Designing a minibinder against a Planctomycetota phosphoesterase

A tryptophan on a surface loop was the most distinctive residue of this site on the target, a phosphoesterase from Planctomycetota. The site also held histidines, asparagines, acidic side chains and a nonpolar patch. A script mutated a 65-residue minibinder, with each round starting from the best design so far, the incumbent. All the structures and binding effects described here were computed, and none was measured.

Target sequence: MKIGVISDTHDRLPTFKKAIAFFRKQNVDAIFHAGDYVAPFAAKLIAPSVLPIPLYCVFGNNDGERKGLKSVLPDLEDQITVTLHNRTIVMSHFIDWLKTDDMTPNNKPADVIITGHTHEIVNETRTLPGHDSSTLFLNPGECCGWLTGRCTVAILDLETVTAEIIDIDD

Starting binder: QKFNEEDKKELEKIAKEILKKYPDMDEALQALYKAFFKRGLLYNEKAAEFRSELTRQVFQWFKNQ

Predicted complex (target, then binder):
């Protein structure tokens, strides 16, 4: 199962459109957006009414138009925990918002923790304190590219629990 | 909804004041987005490219600090 992972799009429509086109070309089974869409018209690009790809999404700290965003992305939450392909995925916009219990749903480490906010790429396997199983910590970087100069997304493979960071041409 | 050159000039001035007022990037971005929202322009597709450019300028300001 192949997952498109994207964050911090910040209304930059050209790079966001290119990222979506890339995910379609890759035939991803779902998209995870870790927040900071900002405007509802930009978020609509991945809305189920526009893009027929399963979407998992959370609010970022710059997503202040909550009602407008939720009207186009009805499944928006502050944090999500989902099971796909027998893997547990936890997503929050910012790693510092996650408590230890959030990372170990039902006292079992998540297989993947997806975050954004920092605009910095994280692609690291760690073992949570008090646990033996591995957790992939994944931040796809910023799709908008305005802070770091790199426009990036990730492709997450749930069979192997590994990710590849992909540069989007801006 | 209207979005003209006078709106652009006003919002450029507001962006400059935001950068003087807010030393934190997230606060500056939130203030900028709120300025567009108050004017009914956050939903306005005609304003999208201009808002994107101002947003880029905020990011570049903080990168260069």
């Amino acid at each position: 199962m192949k997952i498109g992972v994207i964050s911090d799009t910040h209304d930059r429509l050209p790079t966001f459109k290119k990222a979506i086109a890339f995910f379609r070309k890759q035939n991803v089974d779902a998209i995870f957006h870790a927040g900071d869409y900002v405007a509802p018209f930009a978020a609509k690009l991945i809305a189920p009414s526009v893009l027929p790809i399963p979407l998992y999404c959370v609010f970022g700290n710059n997503d202040g138009e909550r009602k407008g965003l939720k009207s186009v992305l009805p499944d928006l939450e502050d944090q999500i925990t989902v099971t796909l392909h027998n893997r547990t995925i936890v997503m929050s916009h910012f790693i510092d918002w996650l408590k230890t219990d959030d990372m170990t749903p039902n006292n079992k480490p998540a297989d993947v923790i997806i975050t954004g906010h920092t605009h910095e790429i994280v692609n690291e396997t760690r073992t949570l304190p008090g646990h033996d199983s591995s957790t992939l910590f994944l931040n796809p970087g910023e799709c908008c590219g305005w802070l770091t100069g790199r426009c990036t997304v990730a492709i997450l493979d749930l069979e192997t629990v590994t990710a590849e960071i992909i540069d989007i041409d801006d | 909804q209207k979005f003209n050159e006078e709106d652009k000039k006003e919002l450029e001035k507001i962006a400059k004041e935001i950068l003087k007022k807010y030393p934190d990037m997230d606060e500056a971005l939130q203030a900028l987005y709120k300025a567009f929202f108050k004017r009914g322009l956050l939903y306005n597709e005609k304003a999208a490219e201009f808002r994107s450019e101002l947003t880029r300028q905020v990011f570049q300001w903080f990168k260069n600090q």

In the starting model, the binder's third helix lay against target W146 and L147, while its second helix met target H10, N61 and N62. The loop between those helices reached target A39, P40 and F41.

1. Q30→R changed a glutamine in binder helix 2 that hydrogen-bonded to the backbone of target N61 and rested against N62. The mutant was predicted to bind about as well as the starting design, which remained the incumbent. Arginine only grazed the two asparagines, suggesting that the hydrogen bond was dispensable when another long, flexible side chain stood in.

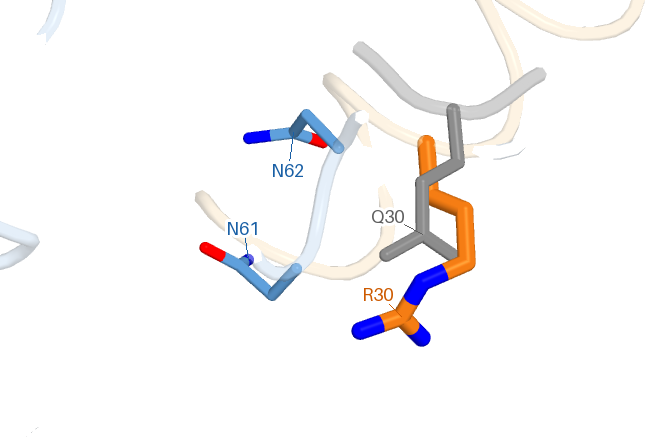
Q30→R beside target N61 and N62, with the old side chain in gray, the new one in orange and target residues in blue. Only one of the repeated predictions is pictured each time, with dashes for its possible hydrogen bonds; the text goes by what most predictions agree on, which may be fewer bonds.

2. K63→S shortened a lysine near the end of helix 3 that leaned on target L147. This was predicted to destabilize the complex severely, and it was dropped. The mutant could not be placed reliably on the target, so its contacts offered no explanation. Possibly serine was too short to cover the leucine as lysine's hydrocarbon stem had.

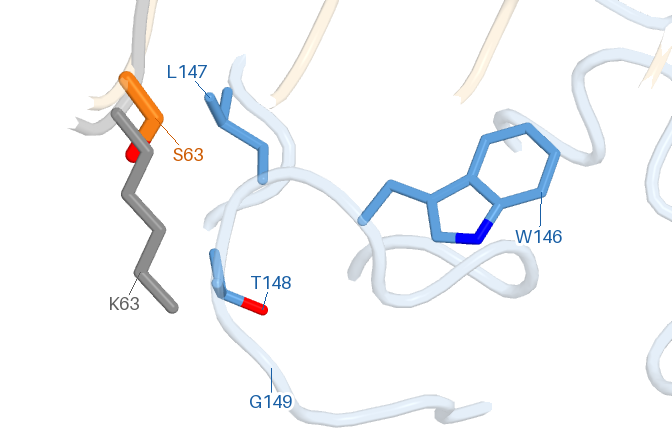
K63→S with target W146, L147, T148 and G149.

3. Q30→T put a short, branched residue in place of the glutamine that met target N61 and N62. Predicted binding was far worse, so glutamine stayed. No dependable binding arrangement emerged. Since arginine had been tolerated without the hydrogen bond, threonine's short reach or poorer fit to a helix seemed the likelier cause.

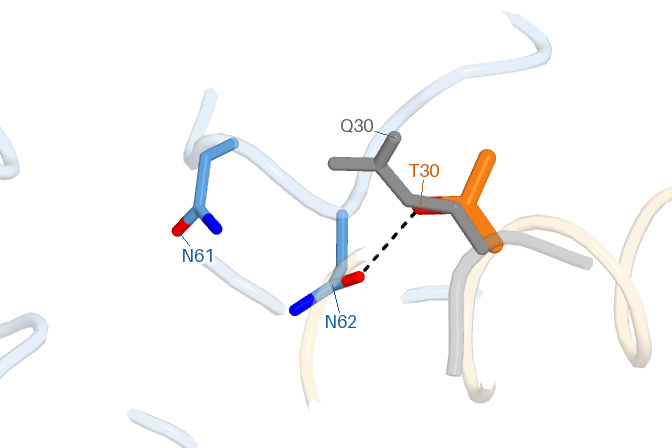
Q30→T near target N61 and N62.

4. W61→Y exchanged aromatic residues at a helix 3 position that had no consistent contact with the target. The mutation was predicted to stabilize the complex and became part of the incumbent. Tyrosine made no lasting contact either, so the interface did not explain the gain. An effect on the binder's own packing was one possibility.

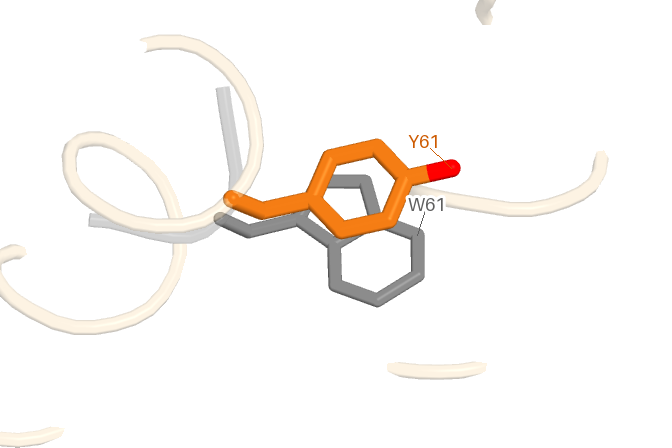
W61→Y, with no target residue near enough to be drawn.

5. L42→G removed a side chain in the binder's loop that lay against target A39 and E65. The design was predicted to bind much worse and was set aside. Glycine only brushed target A39, P40 and F41, although binder F37 gained contact with target V38 and A39, and binder A48 with F41. Those additions apparently did not repay the loss of leucine's packing, and glycine may also have loosened the loop.

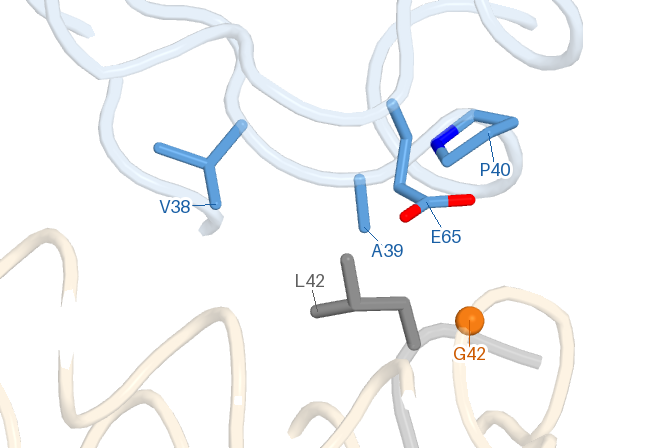
L42→G with target V38, A39, P40 and E65.

6. A48→P replaced an alanine early in helix 3 that had no persistent target contact. Predicted binding improved, and the proline was carried forward with W61→Y. It made no regular contact of its own, but binder Y43 now reached target G68. Proline restricts the backbone and is often accepted near the start of a helix, so it may have helped position the preceding loop.

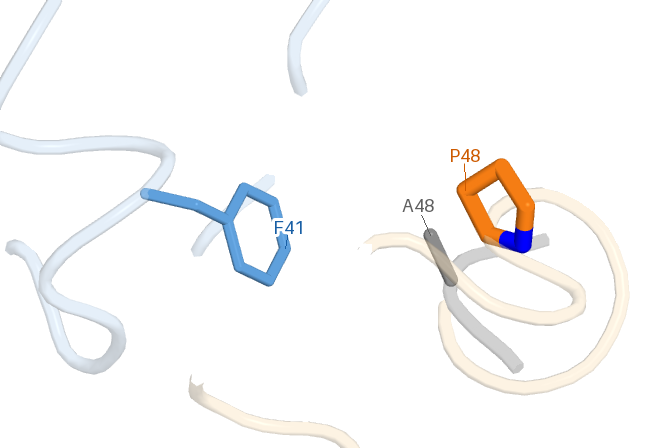
A48→P near target F41.

7. R51→Y swapped out the helix 3 arginine that formed a salt bridge with target D11 and lay against both D11 and F41. A large destabilization was predicted, and the incumbent stood. Tyrosine still touched both and hydrogen-bonded to D11, while binder P48 gained contact with F41 and binder Y43 lost target G68. A neutral hydroxyl was probably a poor substitute for a positive charge beside the aspartate.

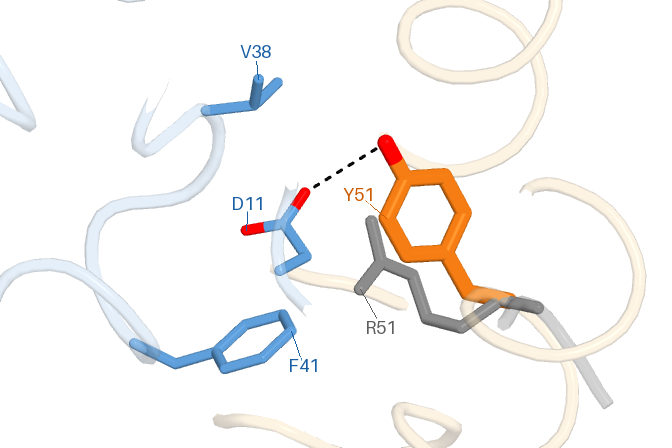
R51→Y with target D11, V38 and F41.

8. L29→F enlarged a helix 2 residue that only skimmed target N62. The mutant was predicted to bind far worse and was discarded. Phenylalanine found no stable contact, the binder shifted on the target, and binder Y43 lost its hydrogen bond and packing with target E65. The bulkier ring may have disturbed the seating of helix 2.

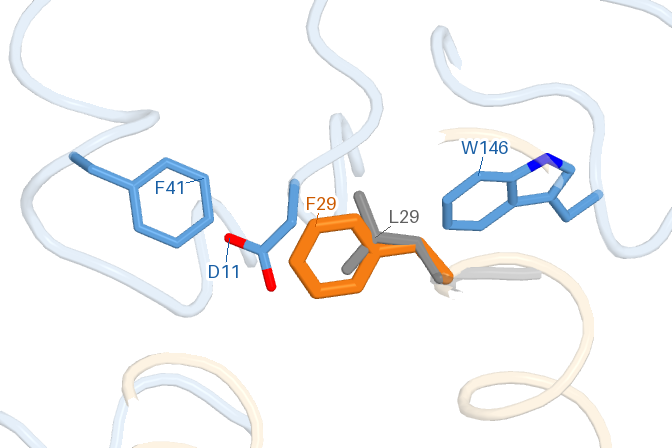
L29→F, with the old binder laid onto the new pose and target D11, F41 and W146 drawn.

9. Y43→N replaced the loop tyrosine that rested on target P40, E65 and G68 and hydrogen-bonded to E65. Predicted binding was essentially unchanged, and the incumbent kept its tyrosine. Asparagine held none of those contacts consistently. The contacts did not explain this tolerance, though it suggested that the tyrosine contributed less than its position implied.

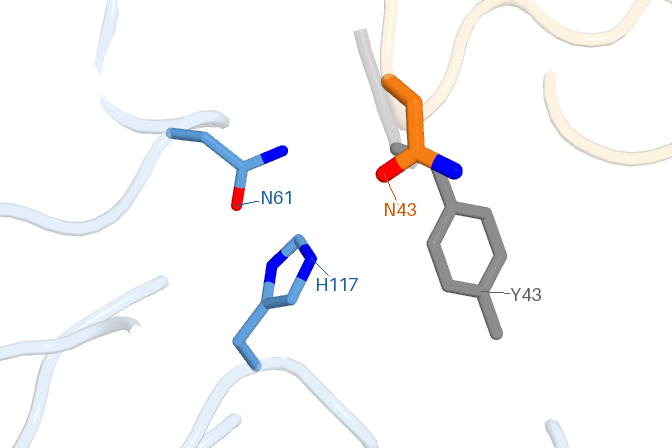
Y43→N, with the old binder laid onto the new pose and target N61 and H117 drawn.

10. F59→Y added a hydroxyl to the helix 3 ring nestled among target H10, H119, W146 and L147. The complex was predicted to be far less stable, so phenylalanine was retained. Tyrosine failed to settle against the target and the binder moved, separating binder R51 from target F41 and binder K63 from target L147. The pocket probably lacked room for the hydroxyl, or a well-placed partner to offset the cost of burying it.

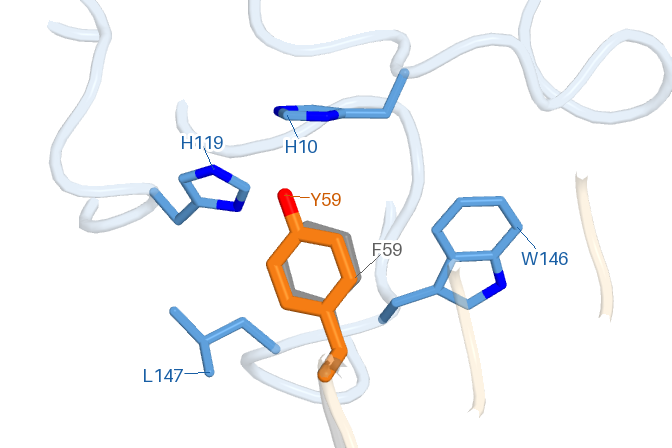
F59→Y with target H10, H119, W146 and L147.

11. L42→G came up again, now in the design carrying P48, where the leucine touched target A39. This time the mutant was predicted to bind far better, and it became the incumbent. The glycine backbone hydrogen-bonded to the backbone of target F41, binder F37 gained packing against target A39 and P40, and binder E45 reached target L13. Only A48→P distinguished this design from the one in round 5, so the benefit depended on the proline. Plausibly it organized the loop so that losing the side chain let the two backbones meet.

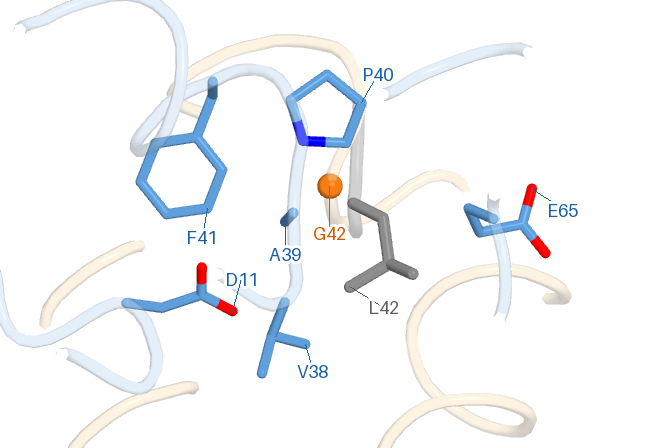
L42→G with target D11, V38, A39, P40, F41 and E65.

12. R56→E reversed the charge of a helix 3 residue lying against target W146. The reversal was predicted to destabilize the complex greatly and was not kept. Glutamate still touched W146, and binder R51 added packing against target D11, so lost contacts were not the explanation. The electron-rich face of a tryptophan favors cations, which may have made a carboxylate a poor neighbor.

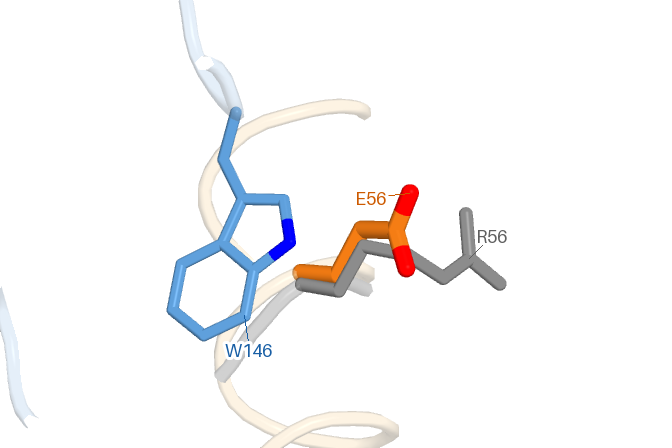
R56→E beside target W146.

13. R56→V put a small hydrophobic residue in place of the same arginine on target W146. Much worse binding was predicted, leaving the incumbent as it was. Valine also kept the contact, so nonpolar packing alone seemed insufficient. It lacked arginine's charge and reach, and its branching may have suited the helix less well.

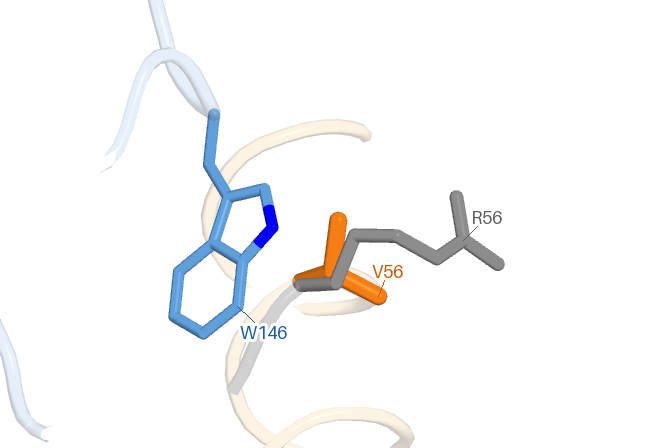
R56→V beside target W146.

14. R51→Y was repeated with G42 in place, again removing the arginine that paired with target D11 and touched F41. As before, the mutant was predicted to bind far worse and was rejected. Tyrosine merely rested against D11, binder Y43 lost its hydrogen bond to target E65, and binder E45 parted from target L13. A loss in both backgrounds strengthened the case for the salt bridge.

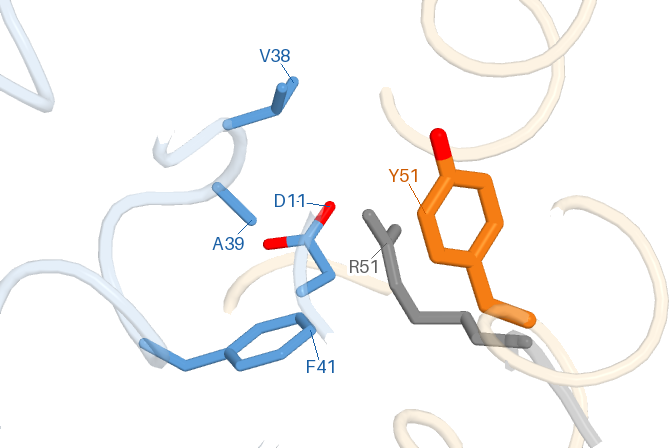
R51→Y with target D11, V38, A39 and F41.

15. R56→K exchanged the arginine against target W146 for another long, basic residue. Predicted stability stayed about level, and arginine remained in the incumbent. Lysine touched W146 just as glutamate and valine had. Together, these variants suggested that the position needed a positive charge on a long side chain, which either basic residue could supply.

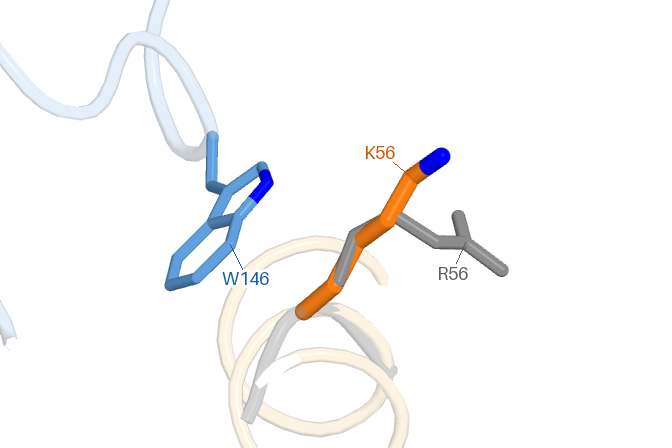
R56→K beside target W146.

16. K63→N placed a short amide where lysine lay against target L147. The mutation was predicted to destabilize the complex sharply and went no further. Asparagine scarcely reached L147, although binder R51 gained packing against target D11. As with serine in round 2, the likely problem was the loss of a long hydrocarbon stem beside the leucine, though a role for the charge could not be excluded.

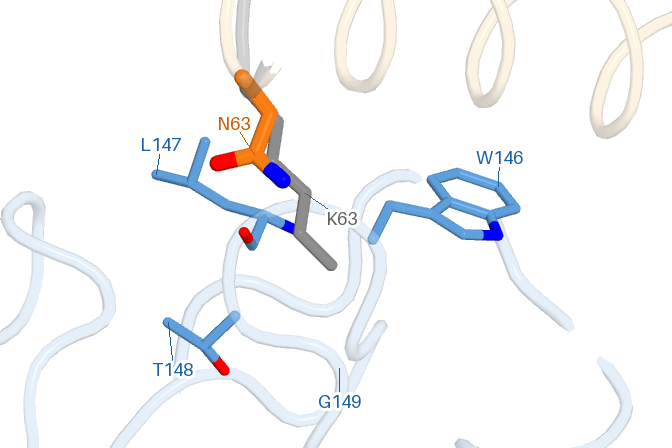
K63→N with target W146, L147, T148 and G149.

17. F37→L trimmed the helix 2 residue that spanned target A39, P40 and E65. The resulting design was predicted to bind much worse, so the ring stayed. Leucine held on only to E65. Although still hydrophobic, it probably lacked the breadth to cover the alanine and proline of the target's nonpolar patch.

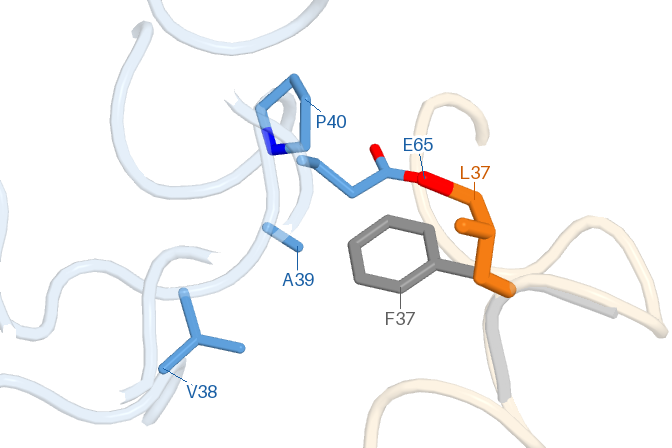
F37→L with target V38, A39, P40 and E65.

18. Y33→S removed the helix 2 tyrosine that hydrogen-bonded to target H10 and sat against V38 and N62. Predicted binding fell steeply, and the incumbent was unchanged. Serine hydrogen-bonded to target E65 instead. Binder F37 lost target A39 and P40, binder Y43 moved its hydrogen bond from E65 to the backbone of target G68, and binder R51 gained contact with A39 and a salt bridge to E65. These new interactions apparently could not replace a ring that both filled space and carried a hydroxyl out to the histidine.

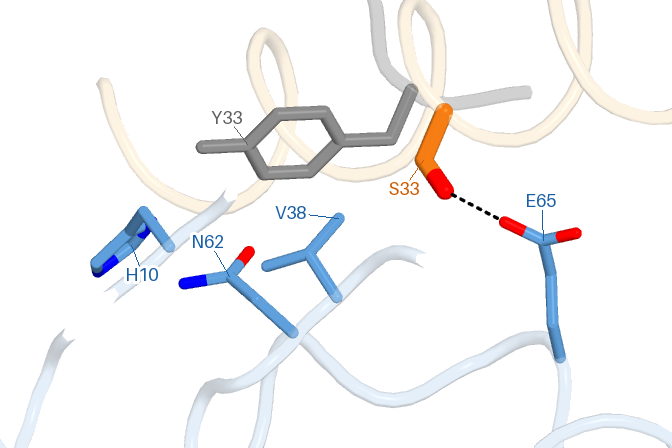
Y33→S with target H10, V38, N62 and E65.

19. G42→E put a side chain back on the loop residue whose backbone bonded to target F41. This was predicted to destabilize the complex strongly, and glycine was kept. Glutamate lay against target A39 and P40, but the backbone bond disappeared, binder F37 lost those same residues, and binder Y43 lost its hydrogen bond to target E65. The side chain probably crowded F37 off the patch, and its charge may have been unwelcome near E65.

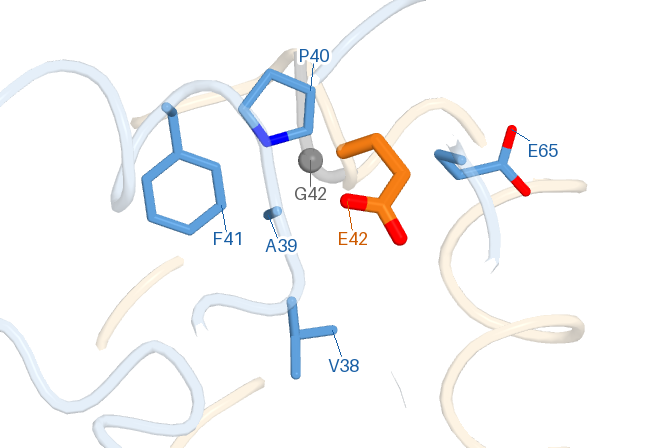
G42→E with target V38, A39, P40, F41 and E65.

The best design overall came from round 11 and carried L42→G/A48→P/W61→Y. It was predicted to bind far better than the starting design, and its interface was modelled with confidence.

Final binder: QKFNEEDKKELEKIAKEILKKYPDMDEALQALYKAFFKRGLGYNEKAPEFRSELTRQVFQYFKNQ

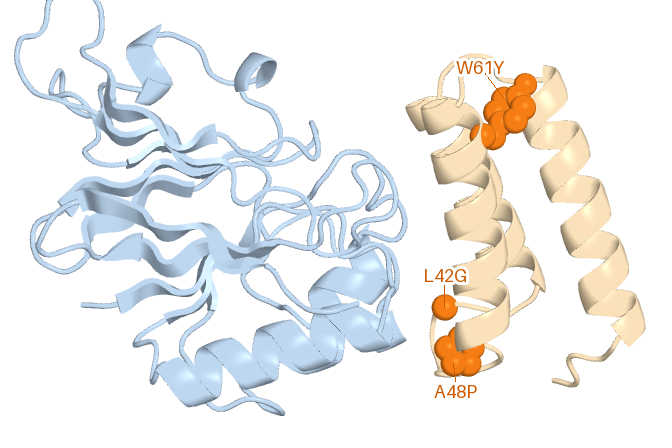
The whole final complex, with the target in pale blue, the binder in pale orange and the side chains that differ from the start (L42→G/A48→P/W61→Y) as orange spheres.

On binder helix 3, the predictions favored phenylalanine at 59 for the pocket formed by target H10, H119, W146 and L147. Around it they favored long, basic side chains: arginine or lysine at 56 against target W146, lysine at 63 against L147, and arginine at 51 paired with D11. On helix 2 they favored aromatic residues, with tyrosine at 33 reaching target H10 and phenylalanine at 37 covering A39 and P40. In the loop, glycine at 42 allowed a backbone bond to target F41, but it was favored only with proline at 48. Tyrosine at binder position 61 was preferred to tryptophan without evident contact, while position 43 tolerated asparagine and position 30 tolerated arginine.

The predictions argued against shortening or neutralizing the basic residues at 51, 56 and 63, and against shrinking the rings at 33 and 37. They also disfavored a hydroxyl on the ring at 59, phenylalanine at 29, threonine at 30 and glutamate at 42.